Seventeen mutants of a small binder for a DUF433 protein

The target is a DUF433 domain-containing protein from Enterobacterales, and the binder is a 72-residue minibinder.

Target sequence: MTPINKNIGEYDFTAEKRAGIITGTISGEFPDSDASLPLLPFSGTFVAPSVEEAINDITRQFPDIEPAIIDLLRDEMLRAGY
Starting binder sequence: NEEEEDEDNFILPVRFQYAIKDKNGKIIQEATFEYEIDVYGNTTDEVLEEYRASQKEAKEKAKEIKKELLSQ

In silico complex, binder last:
Amino acid sequence: MTPINKNIGEYDFTAEKRAGIITGTISGEFPDSDASLPLLPFSGTFVAPSVEEAINDITRQFPDIEPAIIDLLRDEMLRAGY
Amino acid sequence: NEEEEDEDNFILPVRFQYAIKDKNGKIIQEATFEYEIDVYGNTTDEVLEEYRASQKEAKEKAKEIKKELLSQ
């Protein structure tokens, strides 16, 4: 399976699938829709057994990520054969 | 290392980075947390459990740093 390392929108996205586990990172300037929240994540590793679970993890880490970006991330992983 | 070709036997690097905000929402510090998860000899569920524990720990540590910065 092909590793992914590319920009998707304004985000840096990496992924690979090894031994049945999808791992990767997403980094960038995510929306900060609630200034009262104590933390703004700007980079995170995701680890998941499937594309669906990887997307769930990314959405959980970055709840304000644009839905169109989520669709593109999913499509990239599916196209790579994950 | 001649044994590094084992696809099921590797170390998973894990990293989380947070911007820490003050009471006005201004970013006052950045924090990076790094972990390593050994996949060798562990099931997928065990790996995921350790990963989720690392994720929770990083978030809690970032909140503790904020508390310390604001408790002049």
């Amino acid at each position: 399976m092909t590793p992914i390392n590319k920009n998707i929108g304004e985000y840096d996205f990496t992924a690979e699938k090894r031994a049945g586990i999808i791992t990767g990172t997403i980094s960038g300037e995510f929306p900060d829709s609630d200034a009262s929240l104590p933390l703004l994540p700007f980079s995170g590793t995701f680890v998941a057994p499937s594309v669906e679970e990887a997307i769930n993890d990314i959405t959980r880490q970055f709840p304000d990520i644009e839905p169109a970006i989520i669709d593109l991330l999913r499509d990239e992983m599916l196209r790579a054969g994950y | 290392n001649e044994e590094e070709e084992d696809e099921d036997n590797f170390i998973l690097p894990v990293r989380f980075q947070y911007a820490i905000k003050d009471k006005n929402g201004k970013i006052i510090q950045e924090a990076t947390f790094e972990y390593e998860i050994d996949v060798y000899g562990n099931t997928t569920d065990e790996v995921l459990e350790e990963y989720r524990a690392s994720q929770k720990e990083a978030k809690e540590k970032a909140k503790e740093i904020k508390k310390e910065l604001l408790s002049q």

Every structure and every change in binding described here is computed, not measured in a lab. The starting design is the first baseline, and a mutant replaces it only when it is predicted to bind better.

Thinking about Q17→D in the binder's first strand. Worth it? Probably not; binding is predicted to fall. Q17 lies against the target's F42 and S43, and its backbone pairs with both. D17 keeps all of those contacts, including a hydrogen bond to S43. The visible change is next door, where the binder's K21 loses side-chain hydrogen bonds to the backbone of the target's D34 and L37. A likely reason is that a full negative charge is harder to bury against F42 than glutamine's neutral amide. The baseline stays.

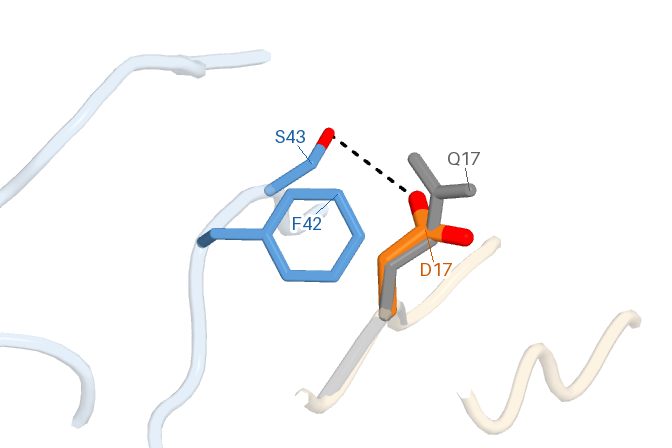
Q17→D beside the target's F42 and S43, with the old side chain in gray, the new one in orange and the target's residues in blue. Only one of the repeated predictions is pictured each time, with dashes for its possible hydrogen bonds; the text goes by what most predictions agree on, which may be fewer bonds.

Is the R15→A + K21→M variant predicted to strengthen or weaken binding to the target? Predicted to weaken it, and by a lot. Both residues are in the first strand. R15 meets the target's T45 through its backbone alone, and A15 keeps that. K21 does much more with its side chain: a salt bridge to the target's D32, and hydrogen bonds to the backbone of D34, A35 and L37. M21 has none of these and just rests on P38 and L40. The loss of lysine's charge beside D32 probably matters, though the two mutations weren't separated. The baseline stays.

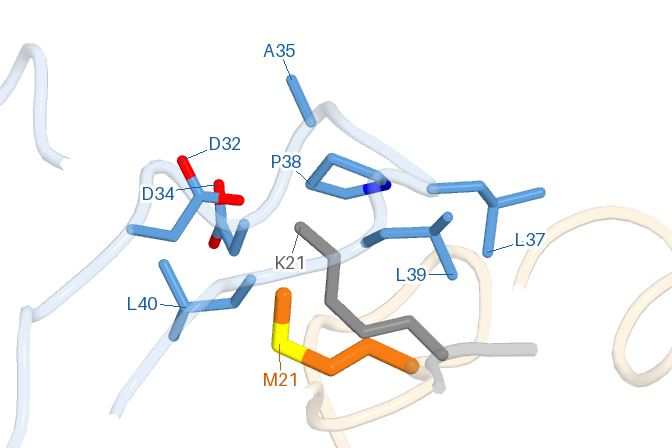
K21→M among the target's D32, D34, A35, L37, P38, L39 and L40.

What is the net effect on binding when the baseline is altered to give the L48→I variant? No net effect is predicted. L48 is on the binder's first helix, covering the target's V47, A48 and P49. I48 covers the same three. The two side chains are equally large and equally greasy, which probably explains the tie. The baseline stays.

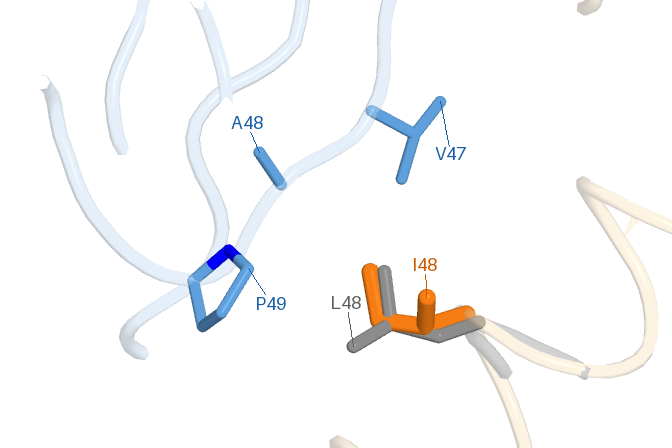
L48→I over the target's V47, A48 and P49.

Does Y51→F bring about stronger binding than that of the baseline? Yes, stronger binding is predicted, even though hydrogen bonds disappear. On the first helix, Y51 bonds to the target's D57 and Q61 and to the backbone of T45, while its ring lies on F46, V47 and D57. F51 gives up every one of those hydrogen bonds but keeps the ring contacts and adds one with T45. One plausible reading is that the hydroxyl costs more to strip of water than its bonds repay in such a greasy spot. F51 joins the baseline.

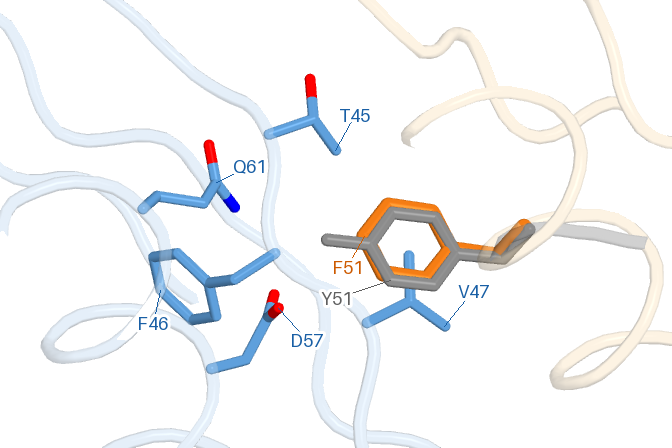
Y51→F among the target's T45, F46, V47, D57 and Q61.

Answer with up, down or flat: how does the I27→A + L48→V variant affect binding? Flat, by prediction. I27 is in a loop and only grazes the target's L40; A27 doesn't reach the target at all. On the helix, V48 is smaller than leucine and touches V47, A48 and P49 only lightly. Neither side chain seems to be carrying much here, although a small gain from one could be hiding a small loss from the other. The baseline stays.

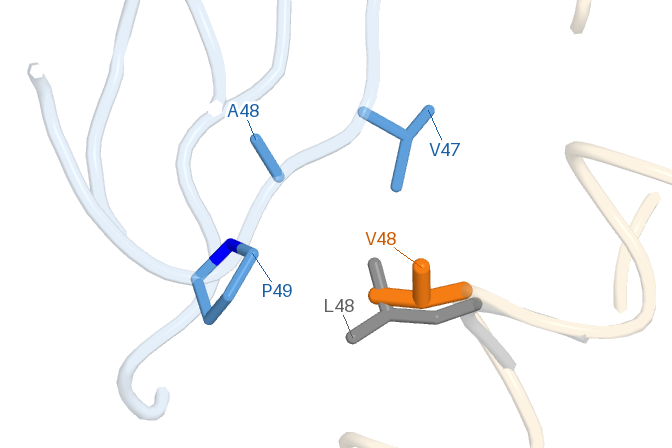
L48→V over the target's V47, A48 and P49.

Thinking about F10→Y + K66→R for the binder. Worth it? Probably, yes; a gain in binding is predicted. Residue 10 is in the loop leading into the first strand, where F10 lies on the target's R18. Y10 covers R18 and also A19. Residue 66 is far along the helix, and both lysine and arginine rest there on the target's P38, with the same positive charge. The extra contact at A19 may help, but the pair was tested together, so neither mutation can claim the gain. Both join the baseline.

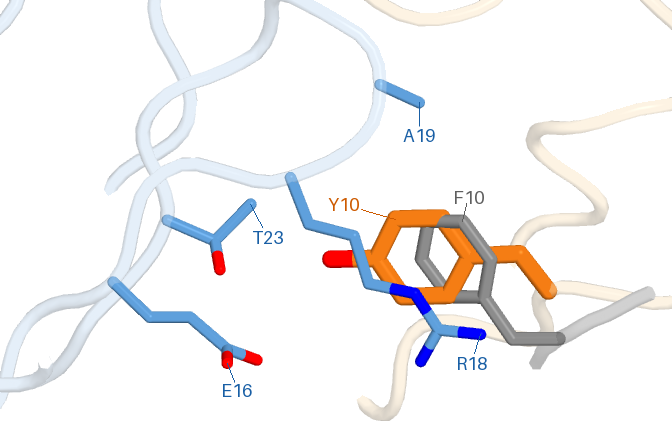
F10→Y near the target's E16, R18, A19 and T23.

Is the I20→L variant predicted to strengthen or weaken binding to the target? Predicted to weaken it, severely. I20, in the first strand, has only slight contact with the target's P38 and L39, and L20 actually sits more firmly on L39. The trouble shows up in its neighbors. The binder's A19 moves off the target's L40 and onto F42, and K21 loses its hydrogen bonds to the backbone of D34 and L37. The two side chains match in size and greasiness, so the disturbed neighbors are the likelier cause. The baseline stays.

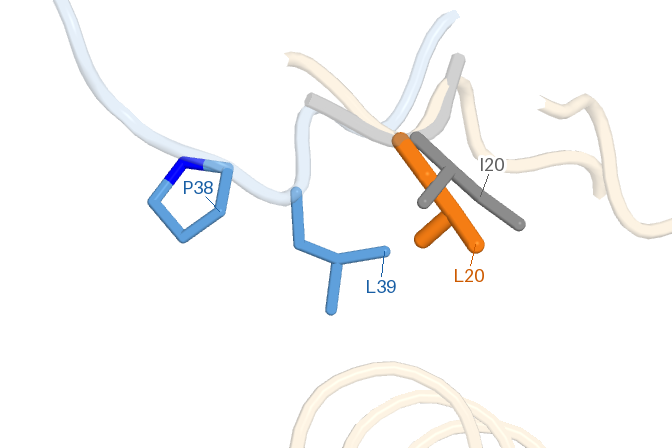
I20→L beside the target's P38 and L39.

What is the net effect on binding when the baseline is altered to give the K21→L + F51→Y variant? A large net loss in binding is predicted. L21 keeps its backbone pairing with the target's P38 and lies on L37, P38 and L40, but the salt bridge to D32 and the hydrogen bonds to the backbone of D34 and L37 are gone. Y51 regains its bonds to T45, D57 and Q61. Those recovered bonds don't rescue the mutant, and a greasy side chain probably can't stand in for a positive charge near D32. The baseline stays.

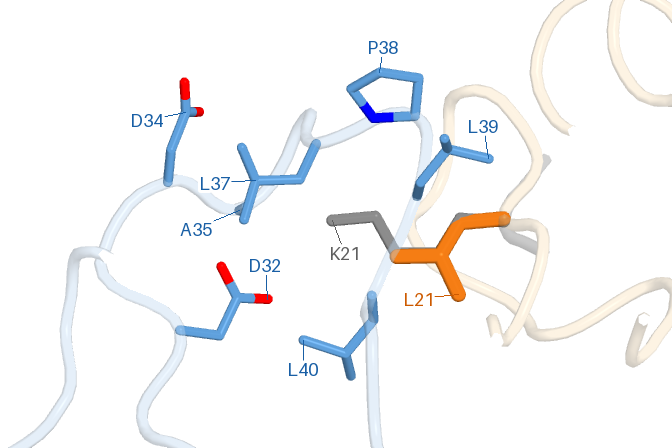
K21→L among the target's D32, D34, A35, L37, P38, L39 and L40.

Does E30→F + K63→L bring about stronger binding than that of the baseline? No; predicted binding matches it. E30, in the second strand, lies on the target's F42, and so does F30. K63, on the helix, lies on L39, and L63 reaches P38 as well. Two charged residues become greasy ones and the added contact buys nothing visible, perhaps because neither spot depends on charge. The baseline stays.

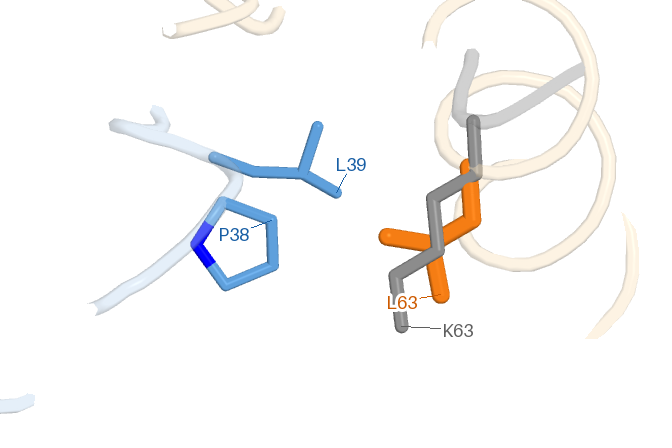
K63→L beside the target's P38 and L39.

Answer with up, down or flat: how does the A19→Q + K21→T variant affect binding? Down, and steeply, by prediction. A19 pairs with the target's L40 through its backbone and also lies against it. Q19 keeps the pairing, but its longer side chain goes to F42 instead. T21 still bonds to the backbone of L37 and P38, yet it is too short and has no charge to replace lysine's salt bridge with D32. That missing charge is a reasonable suspect, with the bulkier Q19 possibly adding to the damage. The baseline stays.

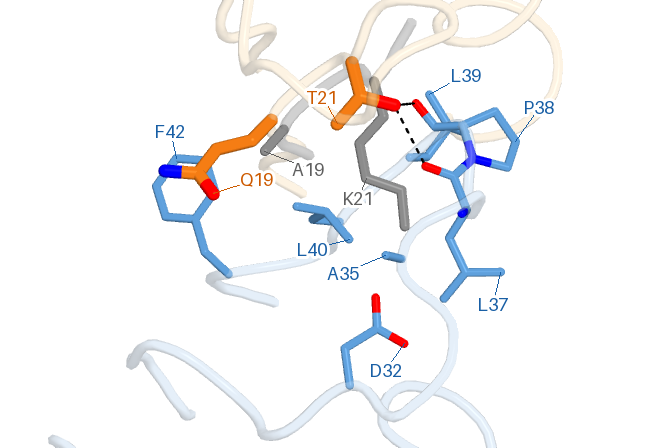
A19→Q and K21→T among the target's D32, A35, L37, P38, L39, L40 and F42.

Thinking about Q17→T + F51→Y for the binder. Worth it? Probably not; binding is predicted to fall. T17 keeps its backbone pairing with the target's F42 and S43, but the smaller side chain covers only F42. Y51 again bonds to T45, D57 and Q61 while its ring stays in place. The thinner cover over S43 may hurt, and so may the returning hydroxyl; this mutant can't say which. The baseline stays.

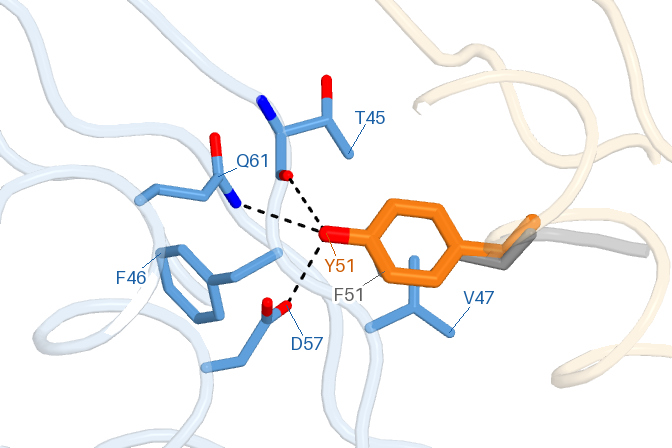
F51→Y among the target's T45, F46, V47, D57 and Q61.

Is the E30→T variant predicted to strengthen or weaken binding to the target? Neither; predicted binding stays about the same. T30 is smaller than glutamate and uncharged, yet it still lies on the target's F42. Glutamate's charge has no partner on the target here, so losing it probably costs little. The baseline stays.

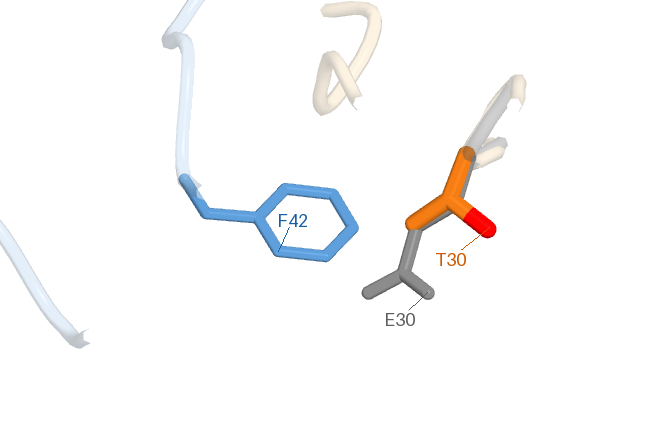
E30→T beside the target's F42.

What is the net effect on binding when the baseline is altered to give the L12→K + L48→F variant? A net loss in binding is predicted. L12, in the first strand, lies on the target's T23 and V47. K12 finds a salt bridge with E16 and a hydrogen bond to T23, but leaves V47. On the helix, F48 keeps leucine's contacts and adds I21. Putting a charge where a greasy side chain met V47 is the likelier problem, though the larger F48 can't be cleared. The baseline stays.

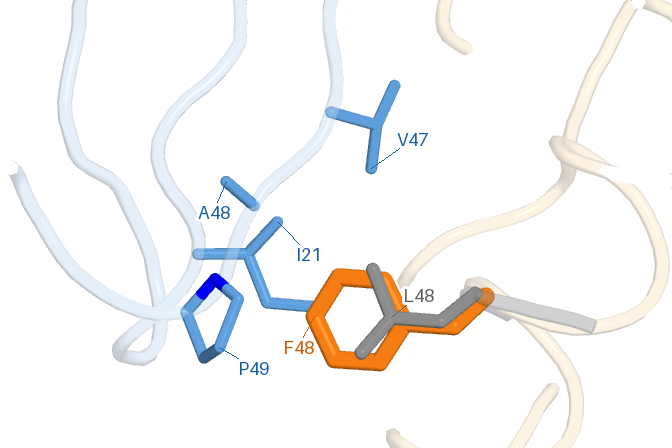
L48→F among the target's I21, V47, A48 and P49.

Does Y10→F + Q55→S bring about stronger binding than that of the baseline? No; predicted binding matches it. F10 loses its steady contact with the target's R18 and A19, while the binder's N9 moves onto R18. On the helix, Q55 bonds to the target's D57, and the shorter S55 bonds to R60 instead. One polar contact is swapped for another, which may be why little changes. The baseline stays.

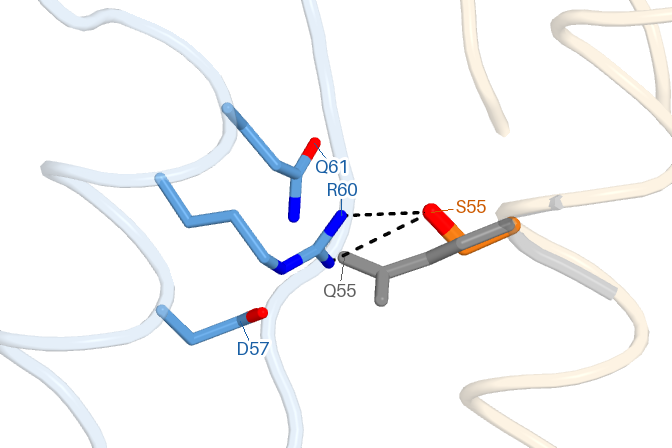
Q55→S near the target's D57, R60 and Q61.

Answer with up, down or flat: how does the Q17→M + K21→Y variant affect binding? Down, by a wide margin, in the prediction. M17 keeps glutamine's contacts with the target's F42 and S43. Y21 touches more of the target than lysine did, reaching S33, A35, L37, P38 and L40, but it has no charge to offer D32. Nearby, the binder's Y18 and K63 both come off L39. More contact is evidently not better contact here, and the bulky ring may be pushing its neighbors aside. The baseline stays.

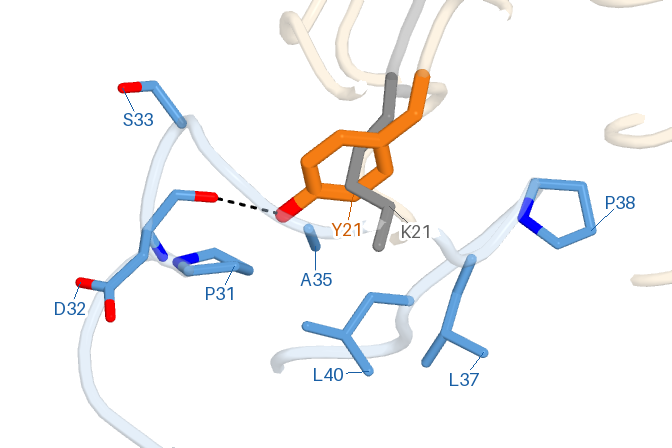
K21→Y among the target's P31, D32, S33, A35, L37, P38 and L40.

Thinking about P13→A + E30→H for the binder. Worth it? Not for binding; no change is predicted. P13, in the first strand, has only a light touch on the target's T45, and A13 has the same. H30 lies on F42 just as glutamate did. With the contacts unchanged, a tie is unsurprising. The baseline stays.

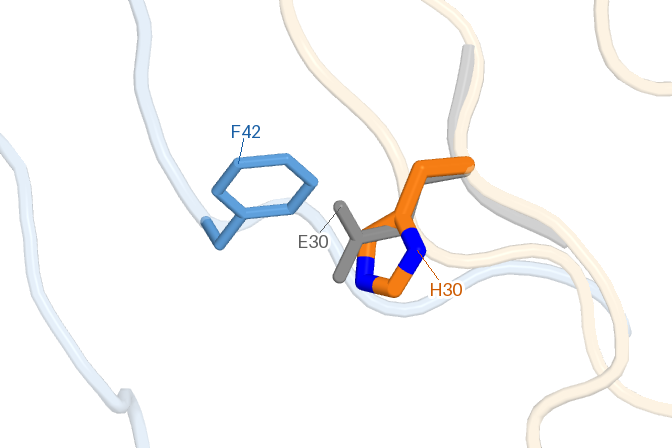
E30→H beside the target's F42.

Is the D6→G + L12→I variant predicted to strengthen or weaken binding to the target? Predicted to strengthen it. D6 is in a loop near the start of the chain and touches nothing on the target, and neither does G6. I12 lies on the target's T23 and V47, exactly as leucine did. The contacts don't explain the gain, and the two mutations weren't tested apart. Both join the baseline.

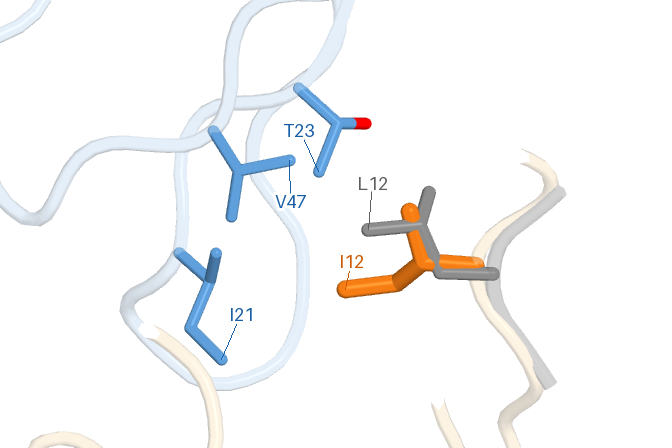
L12→I among the target's I21, T23 and V47.

That mutant is the overall best. It carries D6→G, F10→Y, L12→I, Y51→F and K66→R, and its binding is predicted to be far stronger than the starting design's.

Final binder sequence: NEEEEGEDNYIIPVRFQYAIKDKNGKIIQEATFEYEIDVYGNTTDEVLEEFRASQKEAKEKAKEIRKELLSQ

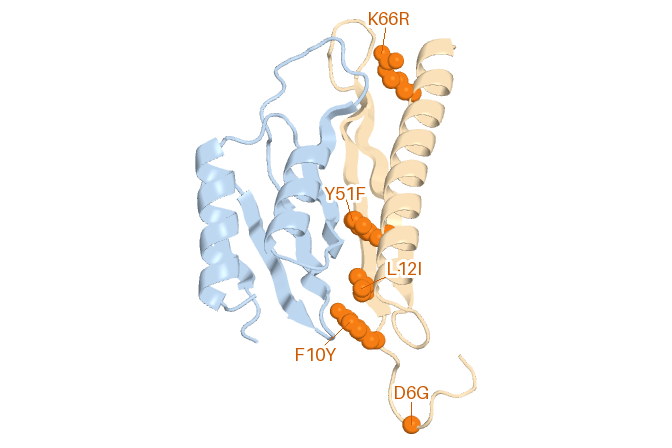
The whole final complex, with the target in pale blue, the binder in pale orange and the side chains that differ from the start as orange spheres.

So what does this target want from a binder? The predictions favor a first strand that pairs, backbone to backbone, with the target's stretch from P38 to T45, and a helix that lays greasy side chains beside it.

Position 21 matters most clearly. It calls for a long, positively charged side chain that can reach D32 and the nearby backbone. Methionine, leucine, threonine and tyrosine all came with large predicted losses. Each arrived with a second mutation, so the size of lysine's own share is uncertain, but the pattern is consistent. Its neighbors need care too: I20→L alone was costly, and A19 is best left small, though glutamine there was only tried alongside a change at K21.

At position 17, keep a neutral, polar glutamine. Aspartate alone was worse, while threonine and methionine appeared only in losing pairs. At position 12, favor a greasy side chain such as isoleucine or leucine; lysine came with a loss.

On the helix, position 51 favors phenylalanine over tyrosine, a reminder that extra hydrogen bonds don't always pay. Position 48 accepts leucine, isoleucine or probably valine. Position 30 is forgiving, with threonine alone making no difference and phenylalanine and histidine harmless in pairs. That makes it a poor place to look for big gains but a useful one for tuning other properties.

Avoid trading lysine's charge at 21 for grease, placing charge against V47 or F42, and judging a mutation by how many contacts it adds. One loose end remains: the binder's R52 sits close to the target's R60, like charge near like charge, and no mutant here tested a change there.